Q: The target is a (3R)-hydroxymyristoyl-ACP dehydratase from Paenibacillus, an enzyme of fatty acid synthesis.

Its sequence is: MHFPSIESLIPHRAPFLFVDRLIHLEKGKKAVGIKHISLSEPYLLEAGGKNVFPGTLVLEALAQVSAIAEGKEAADGSLPLLAGLNGFEFTRPVYAGDTLRLEAEIIRKRRGFAISTGTIWIGESMAAQGEILSKD

The starting design, a 68-residue minibinder, is: MYVSFSFLYAAAKNPEAFENFKKMVKKMKNKEERKEYLRVFKIFLKLTKDPKIQKVLKKVIKELEKLQ

In silico complex, binder last:
Amino acid sequence: MHFPSIESLIPHRAPFLFVDRLIHLEKGKKAVGIKHISLSEPYLLEAGGKNVFPGTLVLEALAQVSAIAEGKEAADGSLPLLAGLNGFEFTRPVYAGDTLRLEAEIIRKRRGFAISTGTIWIGESMAAQGEILSKD
Amino acid sequence: MYVSFSFLYAAAKNPEAFENFKKMVKKMKNKEERKEYLRVFKIFLKLTKDPKIQKVLKKVIKELEKLQ
Repeated sequence: MHFPSIESLIPHRAPFLFVDRLIHLEKGKKAVGIKHISLSEPYLLEAGGKNVFPGTLVLEALAQVSAIAEGKEAADGSLPLLAGLNGFEFTRPVYAGDTLRLEAEIIRKRRGFAISTGTIWIGESMAAQGEILSKD
Repeated sequence: MYVSFSFLYAAAKNPEAFENFKKMVKKMKNKEERKEYLRVFKIFLKLTKDPKIQKVLKKVIKELEKLQ
């Protein structure tokens, strides 16, 4: 399967790009991305002998996949002005060494407005799920 | 409710994006969440080489520090 480069799809760049590759893309409908949490991540927090990746950045990674799913052109700087993430509850922490599968599926579109379902997996375990709101 | 960091890239071209961010940060109920954003933004500010992003991050950090 052939996908455009992530850098052509969203304006985010290292050290604030949290999607390593795509495994699915249906523009305007759904995207699925992969993020490997490396020990070299600058945002890790040491807690209890483990290196924790912040939940806010896990959700940011999902937001970046959601932007890819919506299919807005990154080159013109057109991004949603407002995005919300609601109802997300983590069932576990995310650690260095984890691989995240980030799924965003658009379930409703209105003028200048989209609602999507976002799901985050680690292996076969659902780490979180909730609603993604975007607005032009 | 989490605030997407996508506004950072929009704010370089659109002052309205920054004003929307300020409104959303004031509605954040979780003090620990605000501290996490502040920590993340300070790290990002240290590492980014993009001067437009640097300008936005300095403003955002200042606003978050005011809300302590």

What is the site like?

A: It is largely hydrophobic. Target Leu59 and Leu85 meet binder Tyr2, in the opening loop, while target Phe16, Leu57 and Glu60 meet Phe5 of binder helix 1. Binder helix 3 runs past target Thr56, Tyr43 and Pro15. All structures and outcomes here reflect a model's predictions, not laboratory measurements.

Q: What does Tyr2Phe/Lys27Asn do to the binder?

A: It ranks about level with the parent, the best design so far, and is not kept. Without the hydroxyl, binder residue 2 still touches target Leu59 and Leu85 but leaves Thr56. Binder position 27, in helix 2, has no steady contact either way.

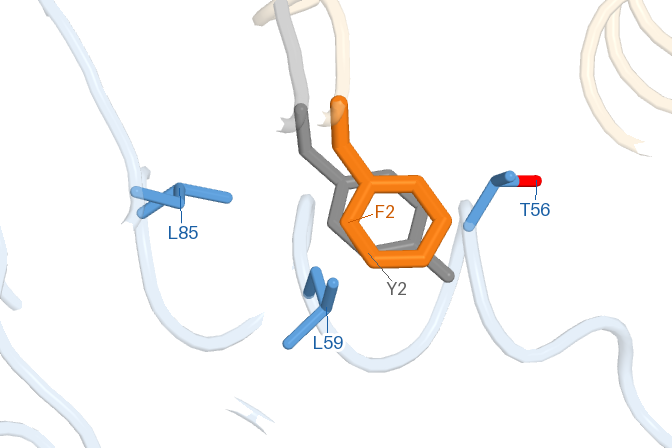
Tyr2Phe beside target Thr56, Leu59 and Leu85, with the old side chain gray, the new one orange and target residues blue. Each close-up shows one of several predicted models, with close polar atoms joined by dashes; some don't hold up in repeat predictions, and the text doesn't count them.

Q: And Glu16Gln/Val40Phe?

A: The predicted effect is neutral. In helix 3, the larger Phe40 trades target Tyr43 for Pro54 and Thr56, while binder Glu36 loses its packing there, so the changes may cancel. Binder position 16 stays off the interface.

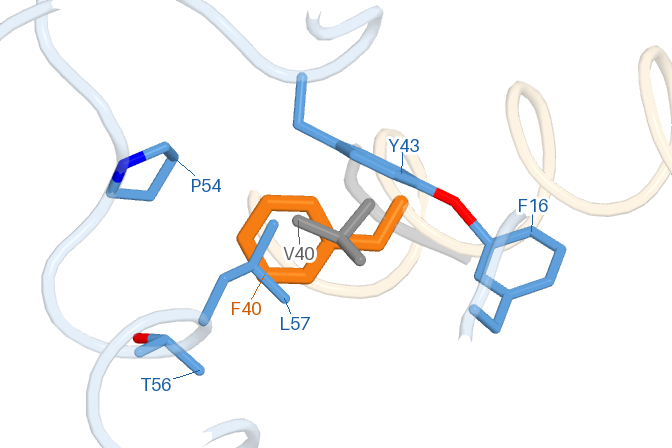
Val40Phe with target Tyr43, Pro54, Thr56 and Leu57.

Q: How does Met1Asn/Ile43Leu fare?

A: Much like the parent. The binder's first residue loses a faint contact, and Leu43, in helix 3, keeps target Tyr43 but not Pro42. Binder Glu36 also loses its hydrogen bonds to target Thr56, at no evident cost.

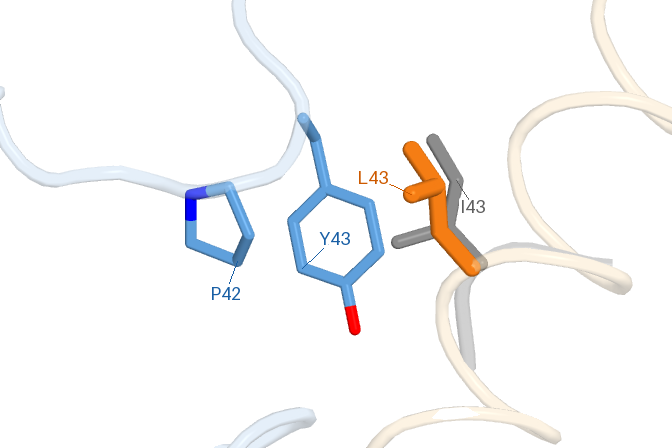
Ile43Leu with target Pro42 and Tyr43.

Q: What about Tyr2Trp/Arg39Leu?

A: This variant ranks lower. Trp2 reaches further, adding target Glu60, Ala63 and Leu82, but Leu39 in helix 3 cannot make arginine's hydrogen bonds to the backbone of target Tyr43 and Leu44. Either tryptophan's bulk or the edit at 39 could be responsible.

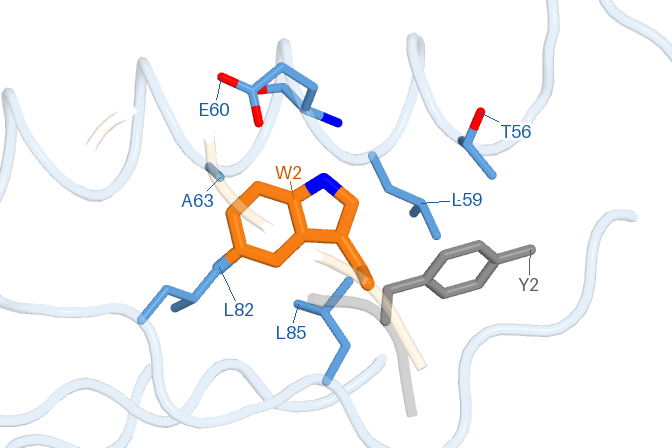
Tyr2Trp among target Leu59, Glu60, Ala63, Leu82 and Leu85.

Q: Does Glu33Asn/Ile43Leu change the ranking?

A: Not appreciably. Position 33, in helix 3, only grazes target Thr56 before and after, and Leu43 again lets go of target Pro42. Hydrogen bonds appear at binder Ser4 and Ser6, while others disappear at Tyr9 and Arg39.

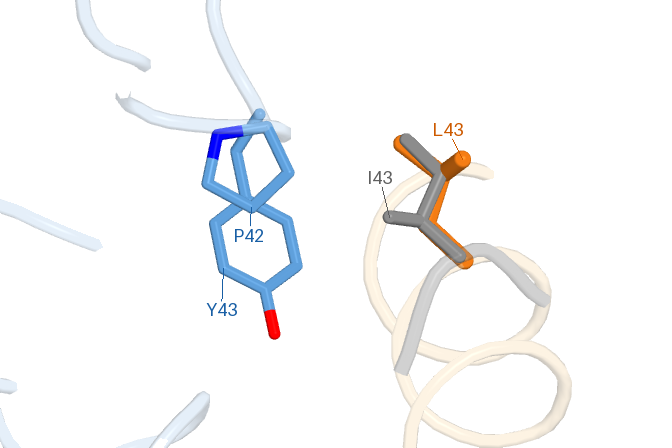
Ile43Leu beside target Pro42 and Tyr43.

Q: And Glu33Asp/Ile43Phe, at the same positions?

A: That is a large predicted loss. Asp33 no longer brushes target Thr56, and Phe43 touches target Pro42 and Tyr43 just as isoleucine does. The ring may fit poorly, but the contacts do not explain so large a drop.

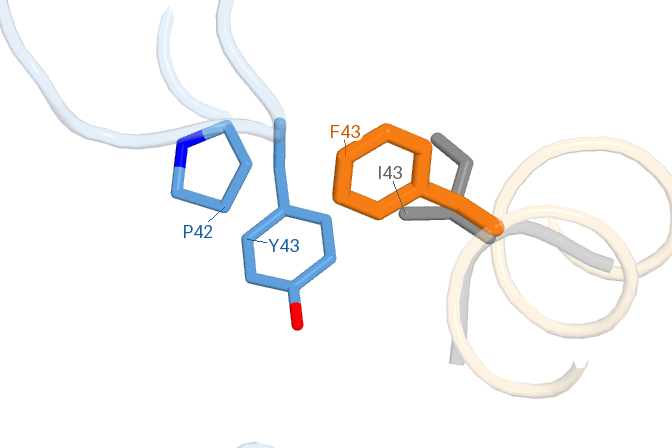
Ile43Phe with target Pro42 and Tyr43.

Q: What happens with Glu36Lys/Leu47Ile?

A: The ranking holds steady. Ile47, in helix 3, preserves the contacts with target Pro15 and Pro42. Lys36 gives up target Pro54 and Thr56 entirely, suggesting that this parent can spare the glutamate, though new contacts at binder Tyr2 may compensate.

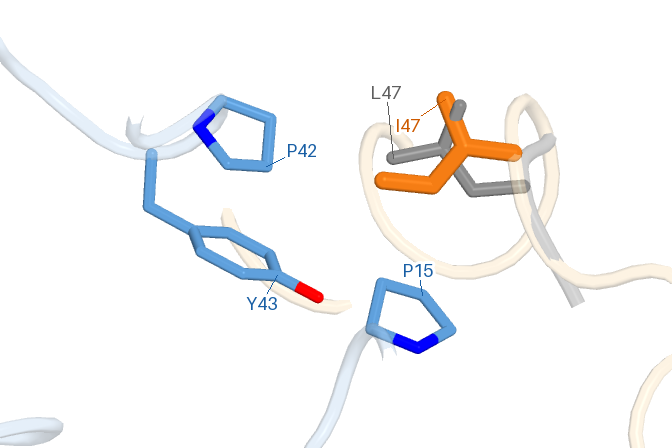
Leu47Ile with target Pro15, Pro42 and Tyr43.

Q: How about Tyr2Phe/Ile43Ala?

A: The predicted effect is negative. Phe2 spreads onto target Glu60, Ala63 and Leu82, while Ala43 loses target Pro42. Leucine at 43 loses that contact too without a penalty, so alanine's small nonpolar surface is a likelier cause than that contact alone.

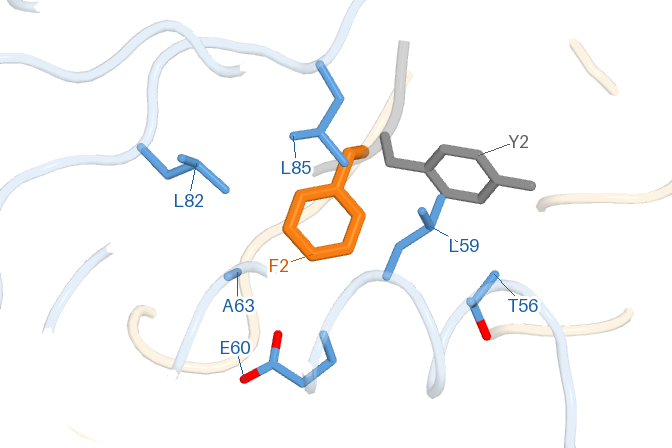
Tyr2Phe among target Leu59, Glu60, Ala63, Leu82 and Leu85.

Q: What comes of Phe5Asn/Tyr9Asp?

A: No clear change in rank. In helix 1, Asn5 abandons target Phe16, Leu57 and Glu60 and only skims His12 and Arg13. Asp9 loses tyrosine's contacts with target Pro11, His12 and Arg13. The contacts leave this tolerance unexplained.

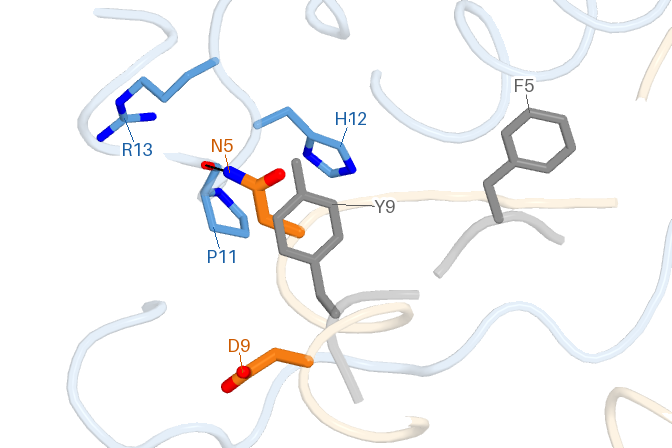
Phe5Asn/Tyr9Asp near target Pro11, His12 and Arg13, with the old binder laid onto the new pose.

Q: And Glu36Ile/Arg39Ile?

A: It roughly ties, so the starting design remains the parent. Both positions lose their hydrogen bonds, leaving Ile36 against target Pro54 and Ile39 just reaching target Leu45. Those bonds appear dispensable in this setting.

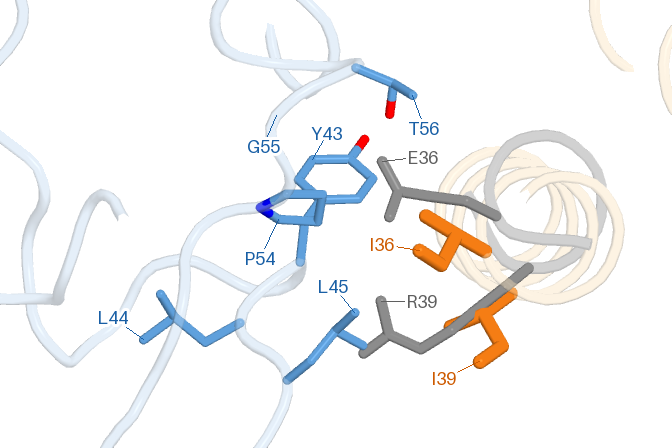
Glu36Ile/Arg39Ile with target Tyr43, Leu44, Leu45, Pro54 and Thr56.

Q: What does Tyr2Phe/Tyr9Leu do?

A: It is predicted to improve binding and becomes the parent. Phe2 leaves target Thr56 and sits among Leu59, Glu60, Ala63, Leu82 and Leu85, mostly nonpolar neighbors that suit a plain ring. Leu9 keeps target Pro11 but drops His12 and the hydrogen bond to Arg13. Earlier variants with Tyr2Phe bring no gain, so Leu9 or the pairing may matter.

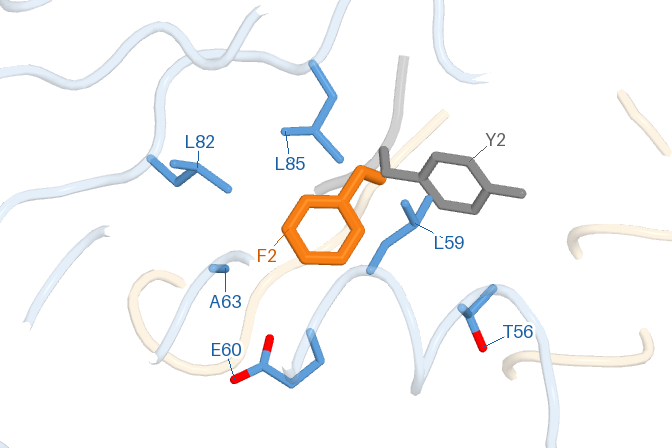
Tyr2Phe with target Leu59, Glu60, Ala63, Leu82 and Leu85.

Q: On that parent, how does Arg39Tyr/Phe44Leu fare?

A: It gives a large predicted gain, and both edits carry forward. Tyr39 keeps the hydrogen bonds to the backbone of target Tyr43 and Leu44 and the contact with Leu45, and now also rests against Tyr43. Binder Leu44 covers target Pro15 and Phe16 with less bulk. Elsewhere, binder Phe7 and Ala10 reach target Pro80, and binder Leu9 reaches target Phe16. The helices may seat better together, though neither edit can be credited alone.

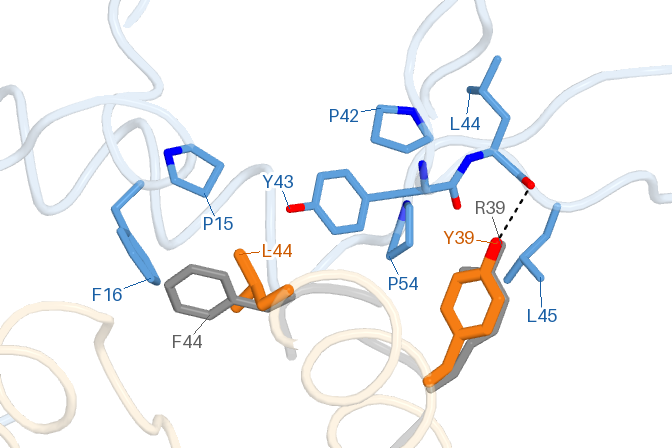
Arg39Tyr/Phe44Leu with target Pro15, Phe16, Tyr43, Leu44 and Leu45.

Q: What about Phe5His/Phe7Leu?

A: It ranks lower than the new parent. The more polar His5 retains target Phe16, Phe18 and Glu60 but loses Leu57, and Leu7 shifts from target Pro80 to Leu81. Binder Ala10 and Lys13 also lose contacts, suggesting that helix 1 sits less snugly.

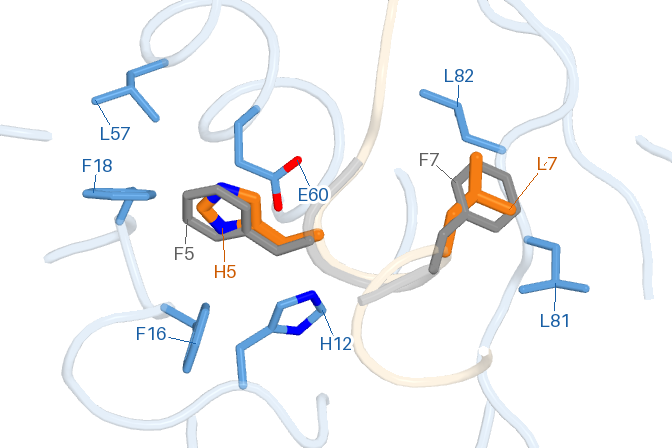
Phe5His/Phe7Leu with target Phe16, Phe18, Leu57, Glu60 and Leu81.

Q: And Phe2Tyr/Phe5Leu?

A: A predicted loss. Tyr2 keeps the ring's contacts and adds a hydrogen bond to target Glu60, but the smaller Leu5 misses target Phe16 and Leu57. Helix 1 also loses contacts with target Pro80 and Asp76. The lost packing plausibly outweighs the new bond.

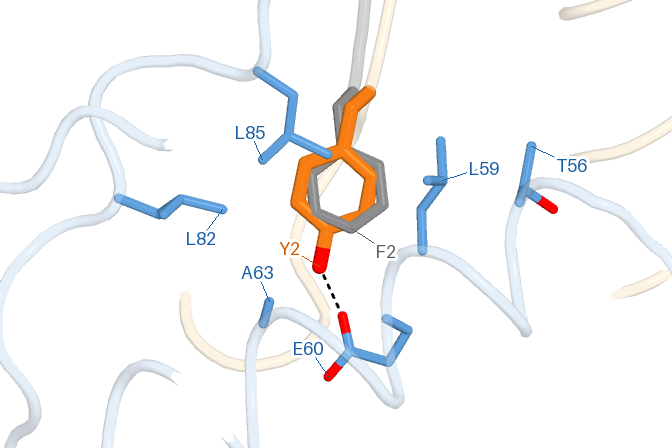
Phe2Tyr among target Leu59, Glu60, Ala63, Leu82 and Leu85.

Q: How does Glu36Ser/Leu44Met compare?

A: It is predicted to impair binding. Ser36 still hydrogen-bonds to target Thr56 but loses the bond to its backbone and the surrounding packing. Met44 exchanges target Pro15 for Tyr43, and binder Phe7 and Ala10 leave target Pro80. Either edit could contribute.

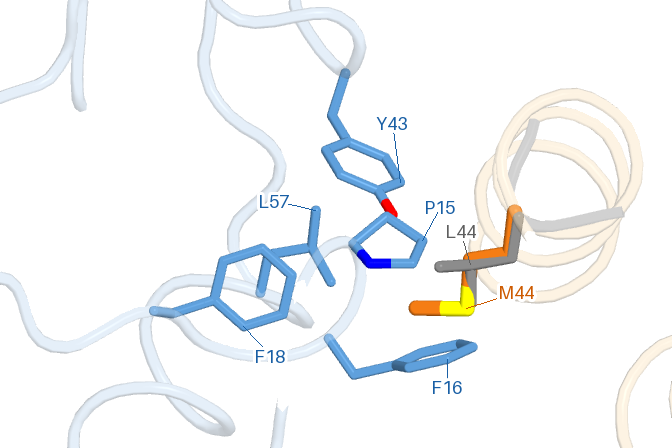
Leu44Met with target Pro15, Phe16 and Tyr43.

Q: What is the effect of Phe2Leu/Lys13Arg?

A: The predicted effect is negative. Leu2 keeps target Leu59, Leu82 and Leu85 but falls short of Glu60 and Ala63. In helix 1, Arg13 only grazes target Asp76 and Ser78, whereas lysine lies against Asp76, so keeping the charge does not preserve that contact.

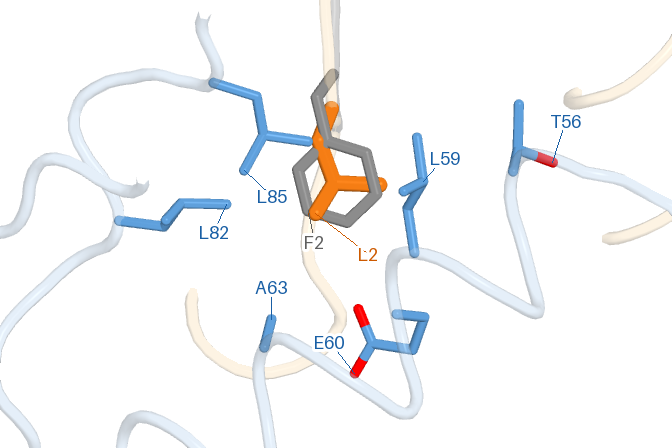
Phe2Leu among target Leu59, Glu60, Ala63, Leu82 and Leu85.

Q: And Phe2Val/Glu36Ala?

A: This variant ranks far lower. Val2 touches target Leu82, Gly84 and Leu85 but loses Leu59, Glu60 and Ala63, while Ala36 loses the hydrogen bonds to target Thr56. Since the starting design tolerates replacing Glu36, an underfilled pocket at position 2 seems the likelier cause, although the edits are not separated.

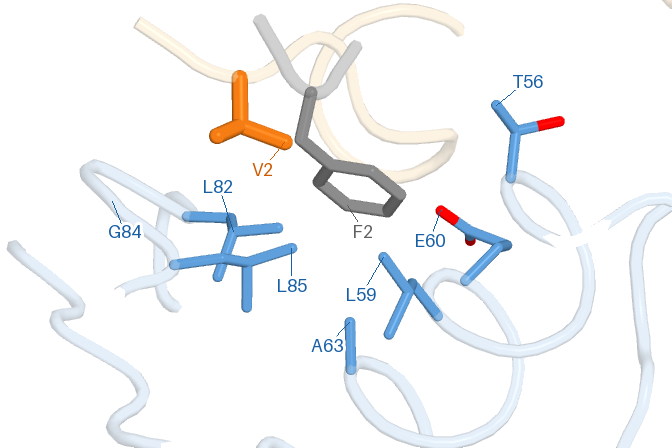
Phe2Val with target Leu59, Glu60, Ala63, Leu82, Gly84 and Leu85.

Q: Which design is best overall?

A: The one carrying Tyr2Phe/Tyr9Leu/Arg39Tyr/Phe44Leu. It ranks far higher than the start, and its interface is predicted with confidence.

Its sequence is: MFVSFSFLLAAAKNPEAFENFKKMVKKMKNKEERKEYLYVFKILLKLTKDPKIQKVLKKVIKELEKLQ

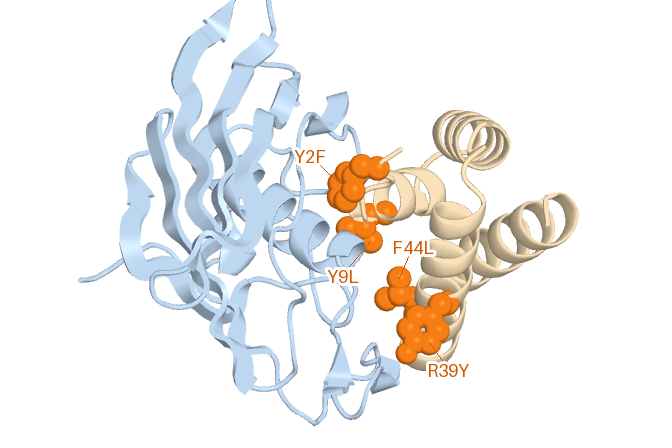
The whole final complex, with the target pale blue, the binder pale orange and side chains that differ from the start as orange spheres.

Q: What does this target want from a binder?

A: The predictions favor well-fitted hydrophobic side chains, though paired edits make each position's role an inference. At binder position 2, they favor phenylalanine between target Leu59, Ala63, Leu82 and Leu85. In helix 1, they favor Phe5 against target Phe16, Phe18 and Leu57, a leucine at 9, Phe7 and Ala10 on target Pro80, and Lys13 beside target Asp76.

In helix 3, they favor Tyr39, which combines packing with hydrogen bonds to the target backbone, and medium aliphatic residues at 40, 43, 44 and 47 over target Pro15, Phe16, Pro42 and Tyr43. Binder Glu36 bonds to target Thr56 and is replaceable in the starting design, but both variants that shorten it in the best design rank lower.

The predictions argue against shrinking position 2, putting alanine or phenylalanine at 43, or replacing Phe5 in the best design. Extra contacts alone do not ensure a gain, and every variant of the best design that ranks lower also lifts binder Phe7 and Ala10 off target Pro80, so that patch looks worth protecting.